An antibody Fv against a bacterial DUF5659 domain

The binder covered a patch of helices and adjoining loops on a bacterial DUF5659 domain-containing protein, a surface mixing nonpolar and charged side chains. All structures and binding effects described here were computed, not measured.

Target: MHTQPNKITFPTDNFQLACYLISEAIPLHSVDKANPRRVVFVFEESEQRKALTQKFLAYKALVEPHRFFSAQKDLKQLIYQNR

Starting design: VH: EVQLVESGGGLIQPGGSLRLSCSASEFTLSSYAMTWVRQAPGKGLEWVSIIFPNGNTNYADSVKGRFSISRDDSRNTLYLQMNSLRAEDTAVYYCARDSESPSSGYFNYYMDIWGQGTMVTVSS VL: QSALTQPPSASGSPGQSVTISCTGTRSDVGDFNYVSWYQQHPGKAPKLIISENSKRPSGVPARFSGSKSGNRASLTVSGLQTEDEADYYCSSFLHPLFITVFGTGTKVTVL

Predicted structure:
Amino acid sequence: MHTQPNKITFPTDNFQLACYLISEAIPLHSVDKANPRRVVFVFEESEQRKALTQKFLAYKALVEPHRFFSAQKDLKQLIYQNR
Amino acid sequence: EVQLVESGGGLIQPGGSLRLSCSASEFTLSSYAMTWVRQAPGKGLEWVSIIFPNGNTNYADSVKGRFSISRDDSRNTLYLQMNSLRAEDTAVYYCARDSESPSSGYFNYYMDIWGQGTMVTVSS
Amino acid sequence: QSALTQPPSASGSPGQSVTISCTGTRSDVGDFNYVSWYQQHPGKAPKLIISENSKRPSGVPARFSGSKSGNRASLTVSGLQTEDEADYYCSSFLHPLFITVFGTGTKVTVL
């Protein structure tokens, strides 16, 4: 019997998709830097995350510019915080 | 005046359920991120949950899977559905309106309007 | 654990200055971008007194000021008055994790 909650996640190395998801308030779960040439952004899975990714892949995504820019700045800060 | 009023607190047994309401006056609740914060007697403030204008939500790990934040835009009311209540959920529950800084270049929220709080006691 | 640590208490006589620190402790967060401060009198709801590190909302006395450098934020109450006796909490919204953290709280006593 499991006593620990299982979390389903969505990993992506697509920086633009990660910025889009964050700009739509999809919480970032973690950043996997095990391969320094290919940083992986890990999100919590949800139906909204799936729907937004479909919009992104179909070239139908629309963003609020300030939120997208803020997402980009914050992701870059997280990428570089381990120096 | 801009105001938030919580209701629905009370005494409940462990394992029970309770729904808190937060009525907003003189602003459109769905245009803002809205937050629940709780405070156990004699303790500090603890963030519980947030709902964003687009309907996305997030929760503190301590309540994830048990609590659900929602809103009814036609009634301008925020809700917190609390299931599987435990003694450690005993607290005053505040709702708060989050304001966002558009000039910072960084995504930031702070709670500019707070309700008076409603007390939830979970006891056998 | 809490990502923001405050001293549990601070005190001063009327007219003195009191400074409260708020220090980030989570290694996975890095520098906090913005910190807000809340004042809470006994039995009352918290009230915003500083936003965006140093901005003072309308109606908050000028003797309250805030600053931030790196993972350390400070709230200073200059010219301490008896009504400033309260609990003070710092807070930050952790983007892109979309969580809010509160500091551990500081009780300010006016002697």

Numbering is sequential along each chain. Antibody residues are marked HC (heavy chain) or LC (light chain), and unmarked residues belong to the target. Each trial was compared with the parent sequence, the best design up to that point.

Trial 1 changed HC serine 104 to threonine and LC proline 96 to isoleucine, and computed binding went down. HC Ser104 had only grazed Lys73, but LC Pro96 had rested against Ile22, Leu28, Asp74 and Leu78 and made a backbone hydrogen bond with Leu28. The variant had no reliable placement, perhaps because proline's ring had held that backbone in shape.

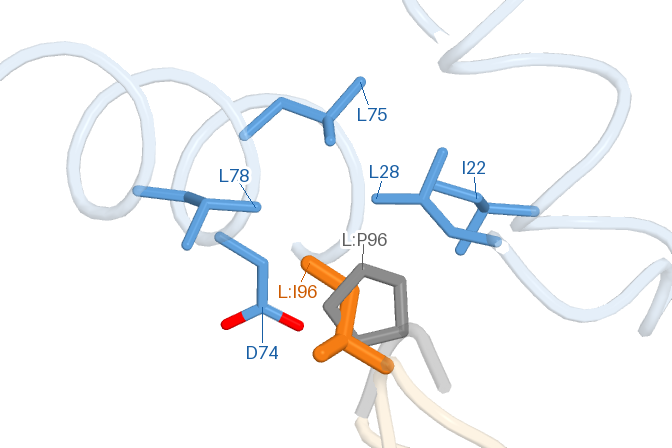
LC proline 96 to isoleucine near Ile22, Leu28 and Leu78, with the old side chain gray, the new one orange and target residues blue. The close-ups each come from a single predicted structure, whose polar contacts are dashed; the text goes by what most predictions agree on, which may be fewer bonds.

Trial 2, LC leucine 97 to valine with LC phenylalanine 98 to glutamine, was predicted to weaken binding. LC Leu97 had been marginal, whereas LC Phe98 had lain across Ile22, Ala25, Ile26 and Pro27. A polar amide plausibly suited that nonpolar patch poorly, although the modelled complex was too uncertain to show it.

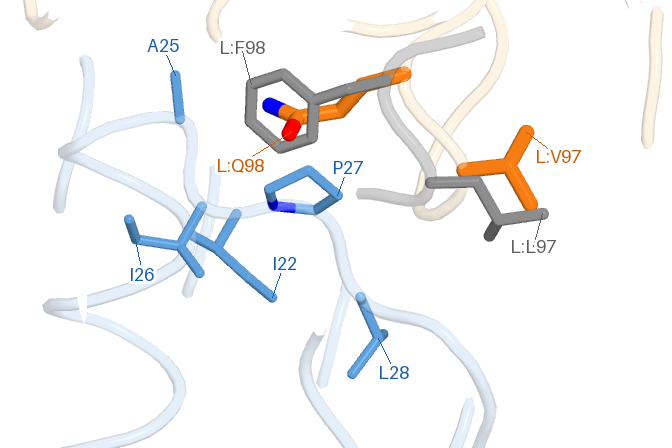
LC leucine 97 to valine and LC phenylalanine 98 to glutamine beside Ile22 and Ala25 through Leu28.

Trial 3 changed HC phenylalanine 107 to leucine and HC tyrosine 109 to phenylalanine, and came out behind in the prediction. Both original residues had met Arg67, the first by packing and the second through a hydrogen bond. Removing a ring and a hydroxyl may have loosened that hold, but no dependable structure emerged.

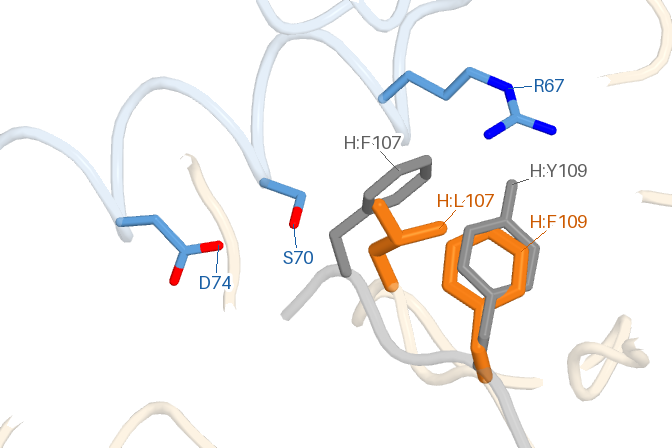
HC phenylalanine 107 to leucine and HC tyrosine 109 to phenylalanine, overlaid on the parent pose near Arg67 and Ser70.

In trial 4, HC asparagine 58 to tyrosine and LC phenylalanine 98 to methionine were predicted to impair binding. Both original side chains had touched Pro27. Methionine is nonpolar but lacks a flat, rigid face, and tyrosine needs more room than asparagine. With the binding mode unresolved, either could have been responsible.

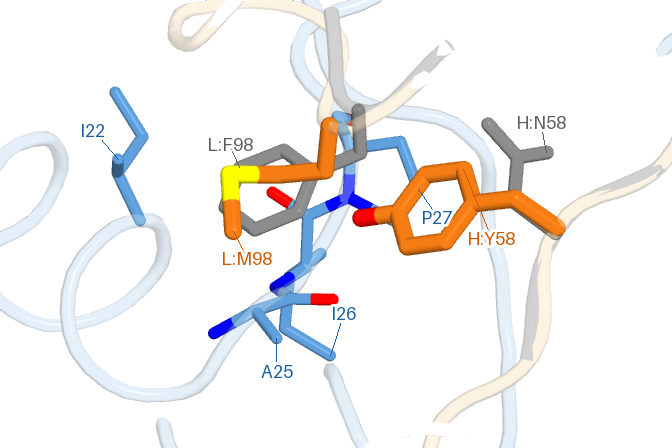
HC asparagine 58 to tyrosine and LC phenylalanine 98 to methionine, overlaid on the parent pose near Ile22 and Pro27.

Trial 5 changed HC asparagine 56 and HC glycine 105 to aspartate, and computed binding fell. HC Asn56 had hydrogen-bonded to Gln48 and the backbone of Glu24, while HC Gly105 had skimmed Phe69, Ser70 and Lys73. The new contacts were uncertain, but negative charge near Glu24 may have been unwelcome.

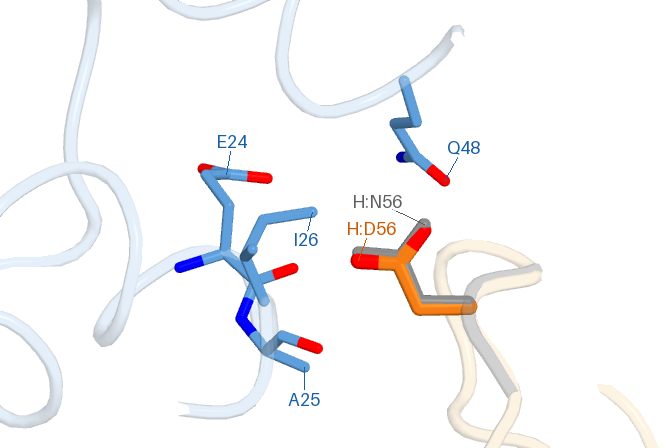
HC asparagine 56 to aspartate, overlaid on the parent pose near Glu24 and Gln48.

With HC serine 104 to tyrosine and LC serine 27 to glycine, trial 6 was predicted to bind more weakly. Neither serine had made a substantial contact, and the variant could not be placed reliably, so the contacts offered no explanation.

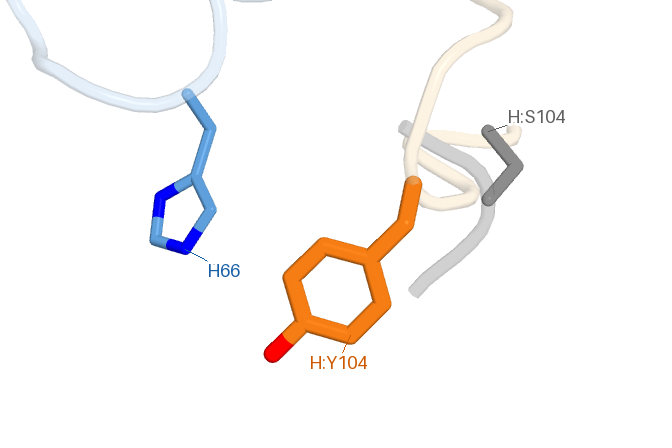
HC serine 104 to tyrosine near His66.

Trial 7 changed HC asparagine 56 to valine and LC histidine 95 to tyrosine, and was predicted to bind more tightly. HC Val56 gave up the hydrogen bonds and nestled against Ala25, Ile26 and Gln48, suggesting that nonpolar contact served well there. LC Tyr95 lost Ala71 but kept the contact with Ile22 and the hydrogen bond to Asp74. The binder also shifted, further blurring each change's share. Both entered the parent sequence.

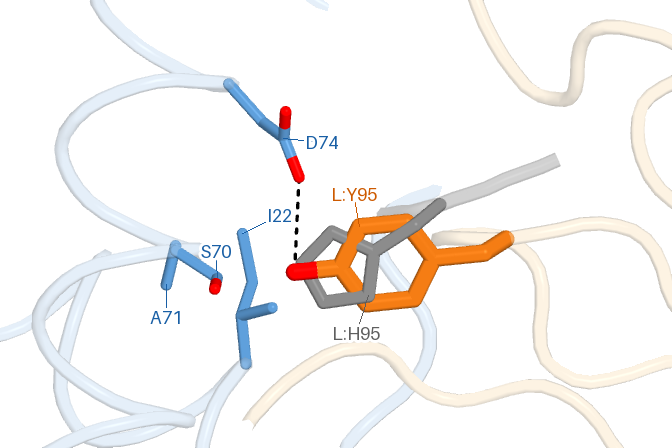
LC histidine 95 to tyrosine near Ile22, Ala71 and Asp74.

In trial 8, HC tyrosine 109 and LC phenylalanine 98 both became leucine, and computed binding dropped sharply. HC Tyr109 by now only brushed Arg67, so suspicion fell on losing the ring that covered Ile22 and Ala25 through Pro27. No trustworthy model was available to confirm this.

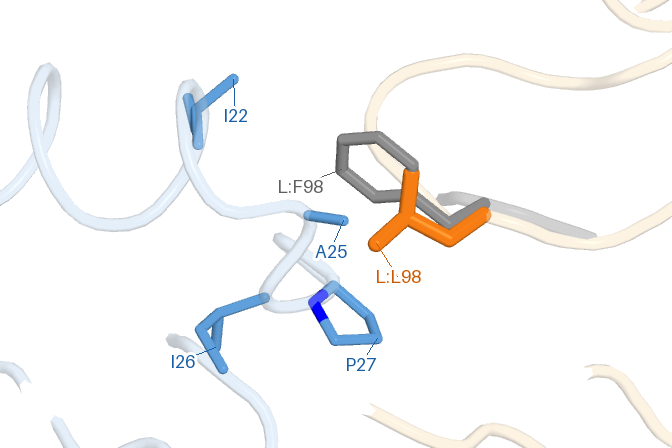
LC phenylalanine 98 to leucine, overlaid on the parent pose near Ile22, Ala25, Ile26 and Pro27.

Trial 9, HC glycine 105 to glutamate with HC phenylalanine 107 to leucine, came out far behind in the prediction. HC Phe107 had leaned on Ser23, Ala25 and Arg67, and HC Gly105 had lightly touched His66 and Ser70. The arrangement became uncertain. Leucine may have covered less surface, or the loop may have needed glycine's flexibility.

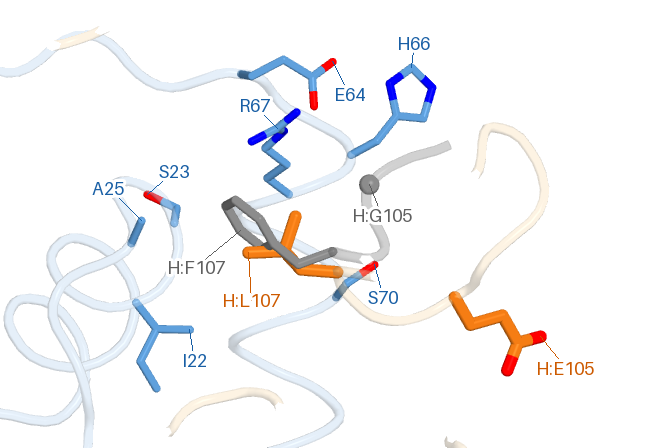
HC glycine 105 to glutamate and HC phenylalanine 107 to leucine, overlaid on the parent pose near Ser23, His66 and Arg67.

Trial 10 changed HC asparagine 58 to threonine and LC proline 96 to tyrosine, and was predicted to weaken binding greatly. HC Asn58 had contacted Pro27, and LC Pro96 had sat against Ile22 and Leu28, bonded to the latter's backbone. As in trial 1, replacing proline accompanied an unresolved complex, again hinting that loop shape mattered.

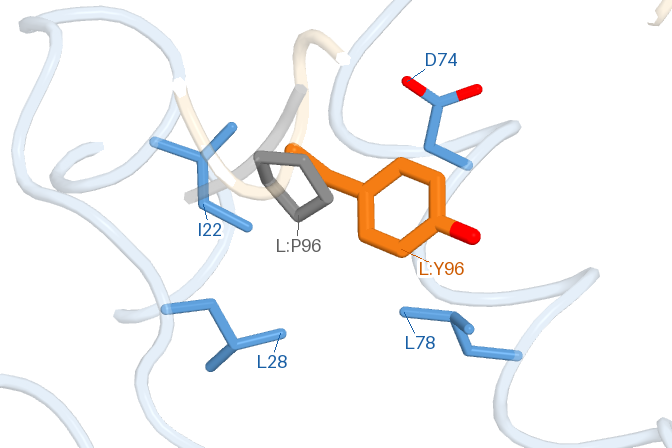
LC proline 96 to tyrosine near Ile22, Leu28 and Leu78.

In trial 11, HC threonine 57 to lysine and LC isoleucine 99 to glutamine were predicted to improve binding greatly. HC position 57 only grazed Gln48 before and after, and LC position 99 made no lasting contact. The effect was perhaps indirect: LC Phe32 gained packing with Gln77 and Leu78, and HC Phe107 with Ile22, while LC Phe98 lost Pro27. Both changes were carried forward.

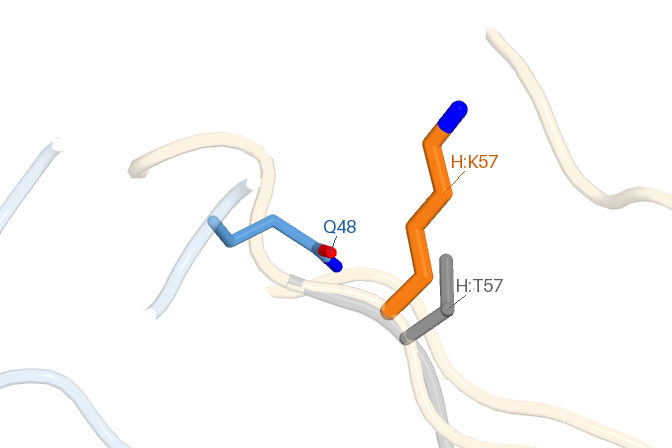
HC threonine 57 to lysine near Gln48.

Trial 12 changed LC asparagine 53 to valine and LC tyrosine 95 to phenylalanine, and computed binding went down steeply. LC position 53 stayed out of steady contact. LC Phe95 still lay against Ile22 and Asp74 but had no hydroxyl to bond with the carboxylate. That loss was the likelier cause, even though LC Tyr34 picked up a hydrogen bond to Asp74.

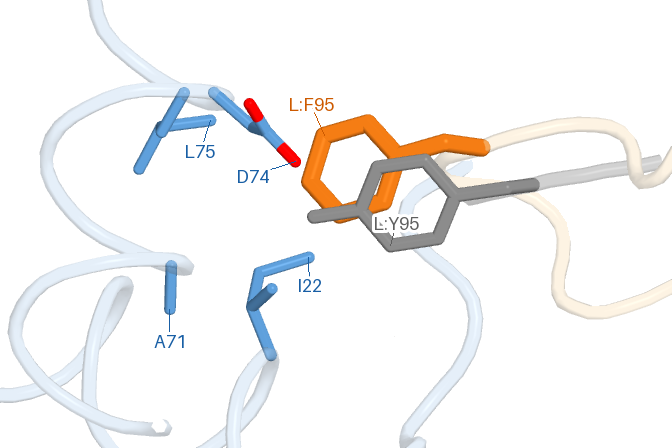
LC tyrosine 95 to phenylalanine near Ile22 and Asp74.

Trial 13, HC valine 56 to glutamate with LC phenylalanine 98 to tyrosine, was predicted to bind far more weakly. Both original residues had covered Ala25 and Ile26. Burying a charge or hydroxyl there could have been costly, though the variant's position was too doubtful to tell.

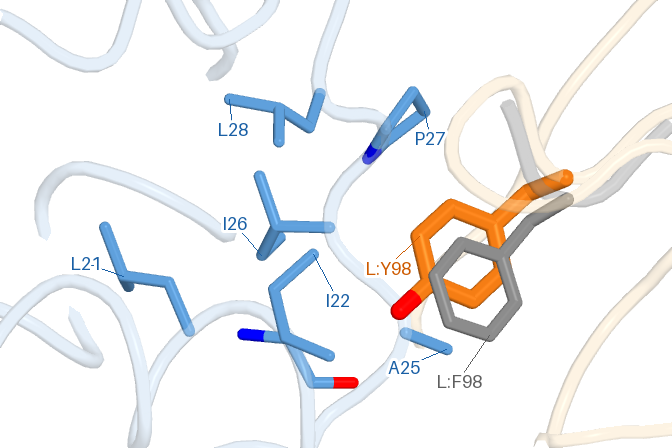
LC phenylalanine 98 to tyrosine, overlaid on the parent pose near Ile22, Ala25 and Ile26.

Trial 14 changed HC phenylalanine 107 to arginine and LC serine 27 to aspartate, and came out ahead in the prediction. HC Arg107 traded packing against Ile22, Ser23, Arg67, Ser70 and Ala71 for a salt bridge with Asp74. LC Asp27 formed another with Arg83, where serine had made no steady contact. Charge pairing probably explained the gain, and could have offered compensation that leucine at HC position 107 lacked. Both changes joined the parent sequence.

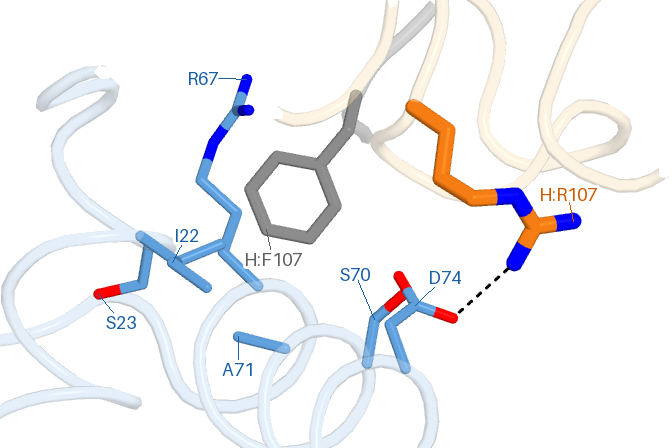
HC phenylalanine 107 to arginine near Arg67, Ser70 and Asp74.

In trial 15, LC arginine 26 to glutamine and LC phenylalanine 98 to leucine were predicted to impair binding severely. LC Arg26 had lain against Arg83 despite their like charges. Any relief from that repulsion was apparently outweighed, perhaps by losing the ring over Ile22, Ala25 and Ile26. No credible complex was obtained.

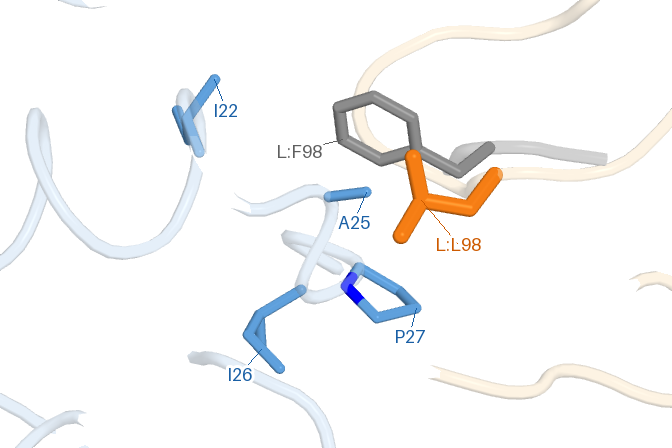
LC phenylalanine 98 to leucine, overlaid on the parent pose beside Ile22 and Ala25 through Pro27.

Trial 16 changed HC phenylalanine 52 to tyrosine and HC tyrosine 106 to glutamine, and computed binding declined. HC Tyr52 kept the contact with Ala25. HC Gln106 gained hydrogen bonds to Arg67 and the backbone of Ile22 but lost the packing against His66. The new bonds may not have repaid the loss of an aromatic surface.

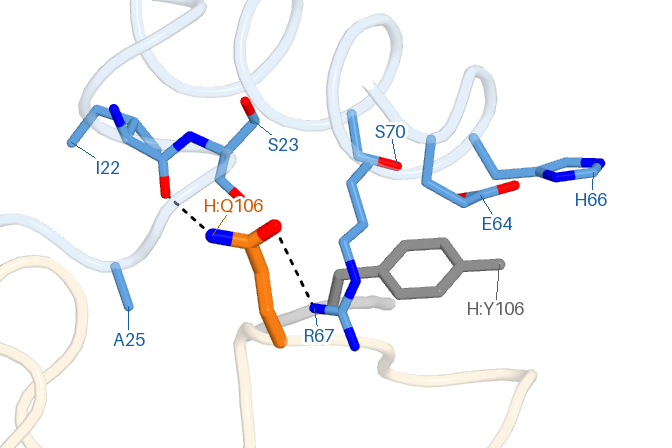
HC tyrosine 106 to glutamine near Ile22, His66 and Arg67.

The best design came from trial 14 and carried HC Val56, HC Lys57, HC Arg107, LC Asp27, LC Tyr95 and LC Gln99. It was predicted to bind far more tightly than the starting design, with a confidently modelled interface.

Final design: VH: EVQLVESGGGLIQPGGSLRLSCSASEFTLSSYAMTWVRQAPGKGLEWVSIIFPNGVKNYADSVKGRFSISRDDSRNTLYLQMNSLRAEDTAVYYCARDSESPSSGYRNYYMDIWGQGTMVTVSS VL: QSALTQPPSASGSPGQSVTISCTGTRDDVGDFNYVSWYQQHPGKAPKLIISENSKRPSGVPARFSGSKSGNRASLTVSGLQTEDEADYYCSSFLYPLFQTVFGTGTKVTVL

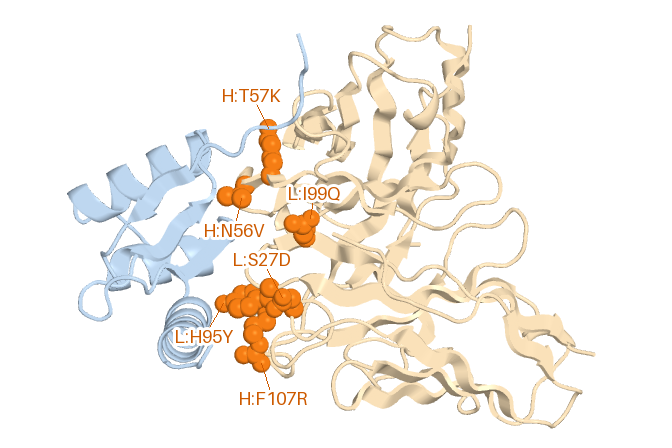
The final complex, with the target pale blue, the binder pale orange and the changed side chains as orange spheres.

Since changes always came in pairs, lessons about single positions remained inferences. The predictions favored nonpolar cover for Ile22, Ala25 and Ile26, supplied by LC Phe98, HC Val56 and HC Phe52, with LC Pro96 bonded to the backbone of Leu28. Aromatic rings suited His66 and Arg67 (HC Tyr106) and Gln77 and Leu78 (LC Phe32). Asp74 was best served by a hydrogen-bond donor at LC position 95 and a positive charge at HC position 107, and Arg83 by an acid at LC position 27. HC Lys57 and LC Gln99 were favored together despite scant contact. The predictions argued against replacing LC Phe98 or LC Pro96, placing acids at HC positions 56 or 105, and removing the hydroxyl from LC Tyr95.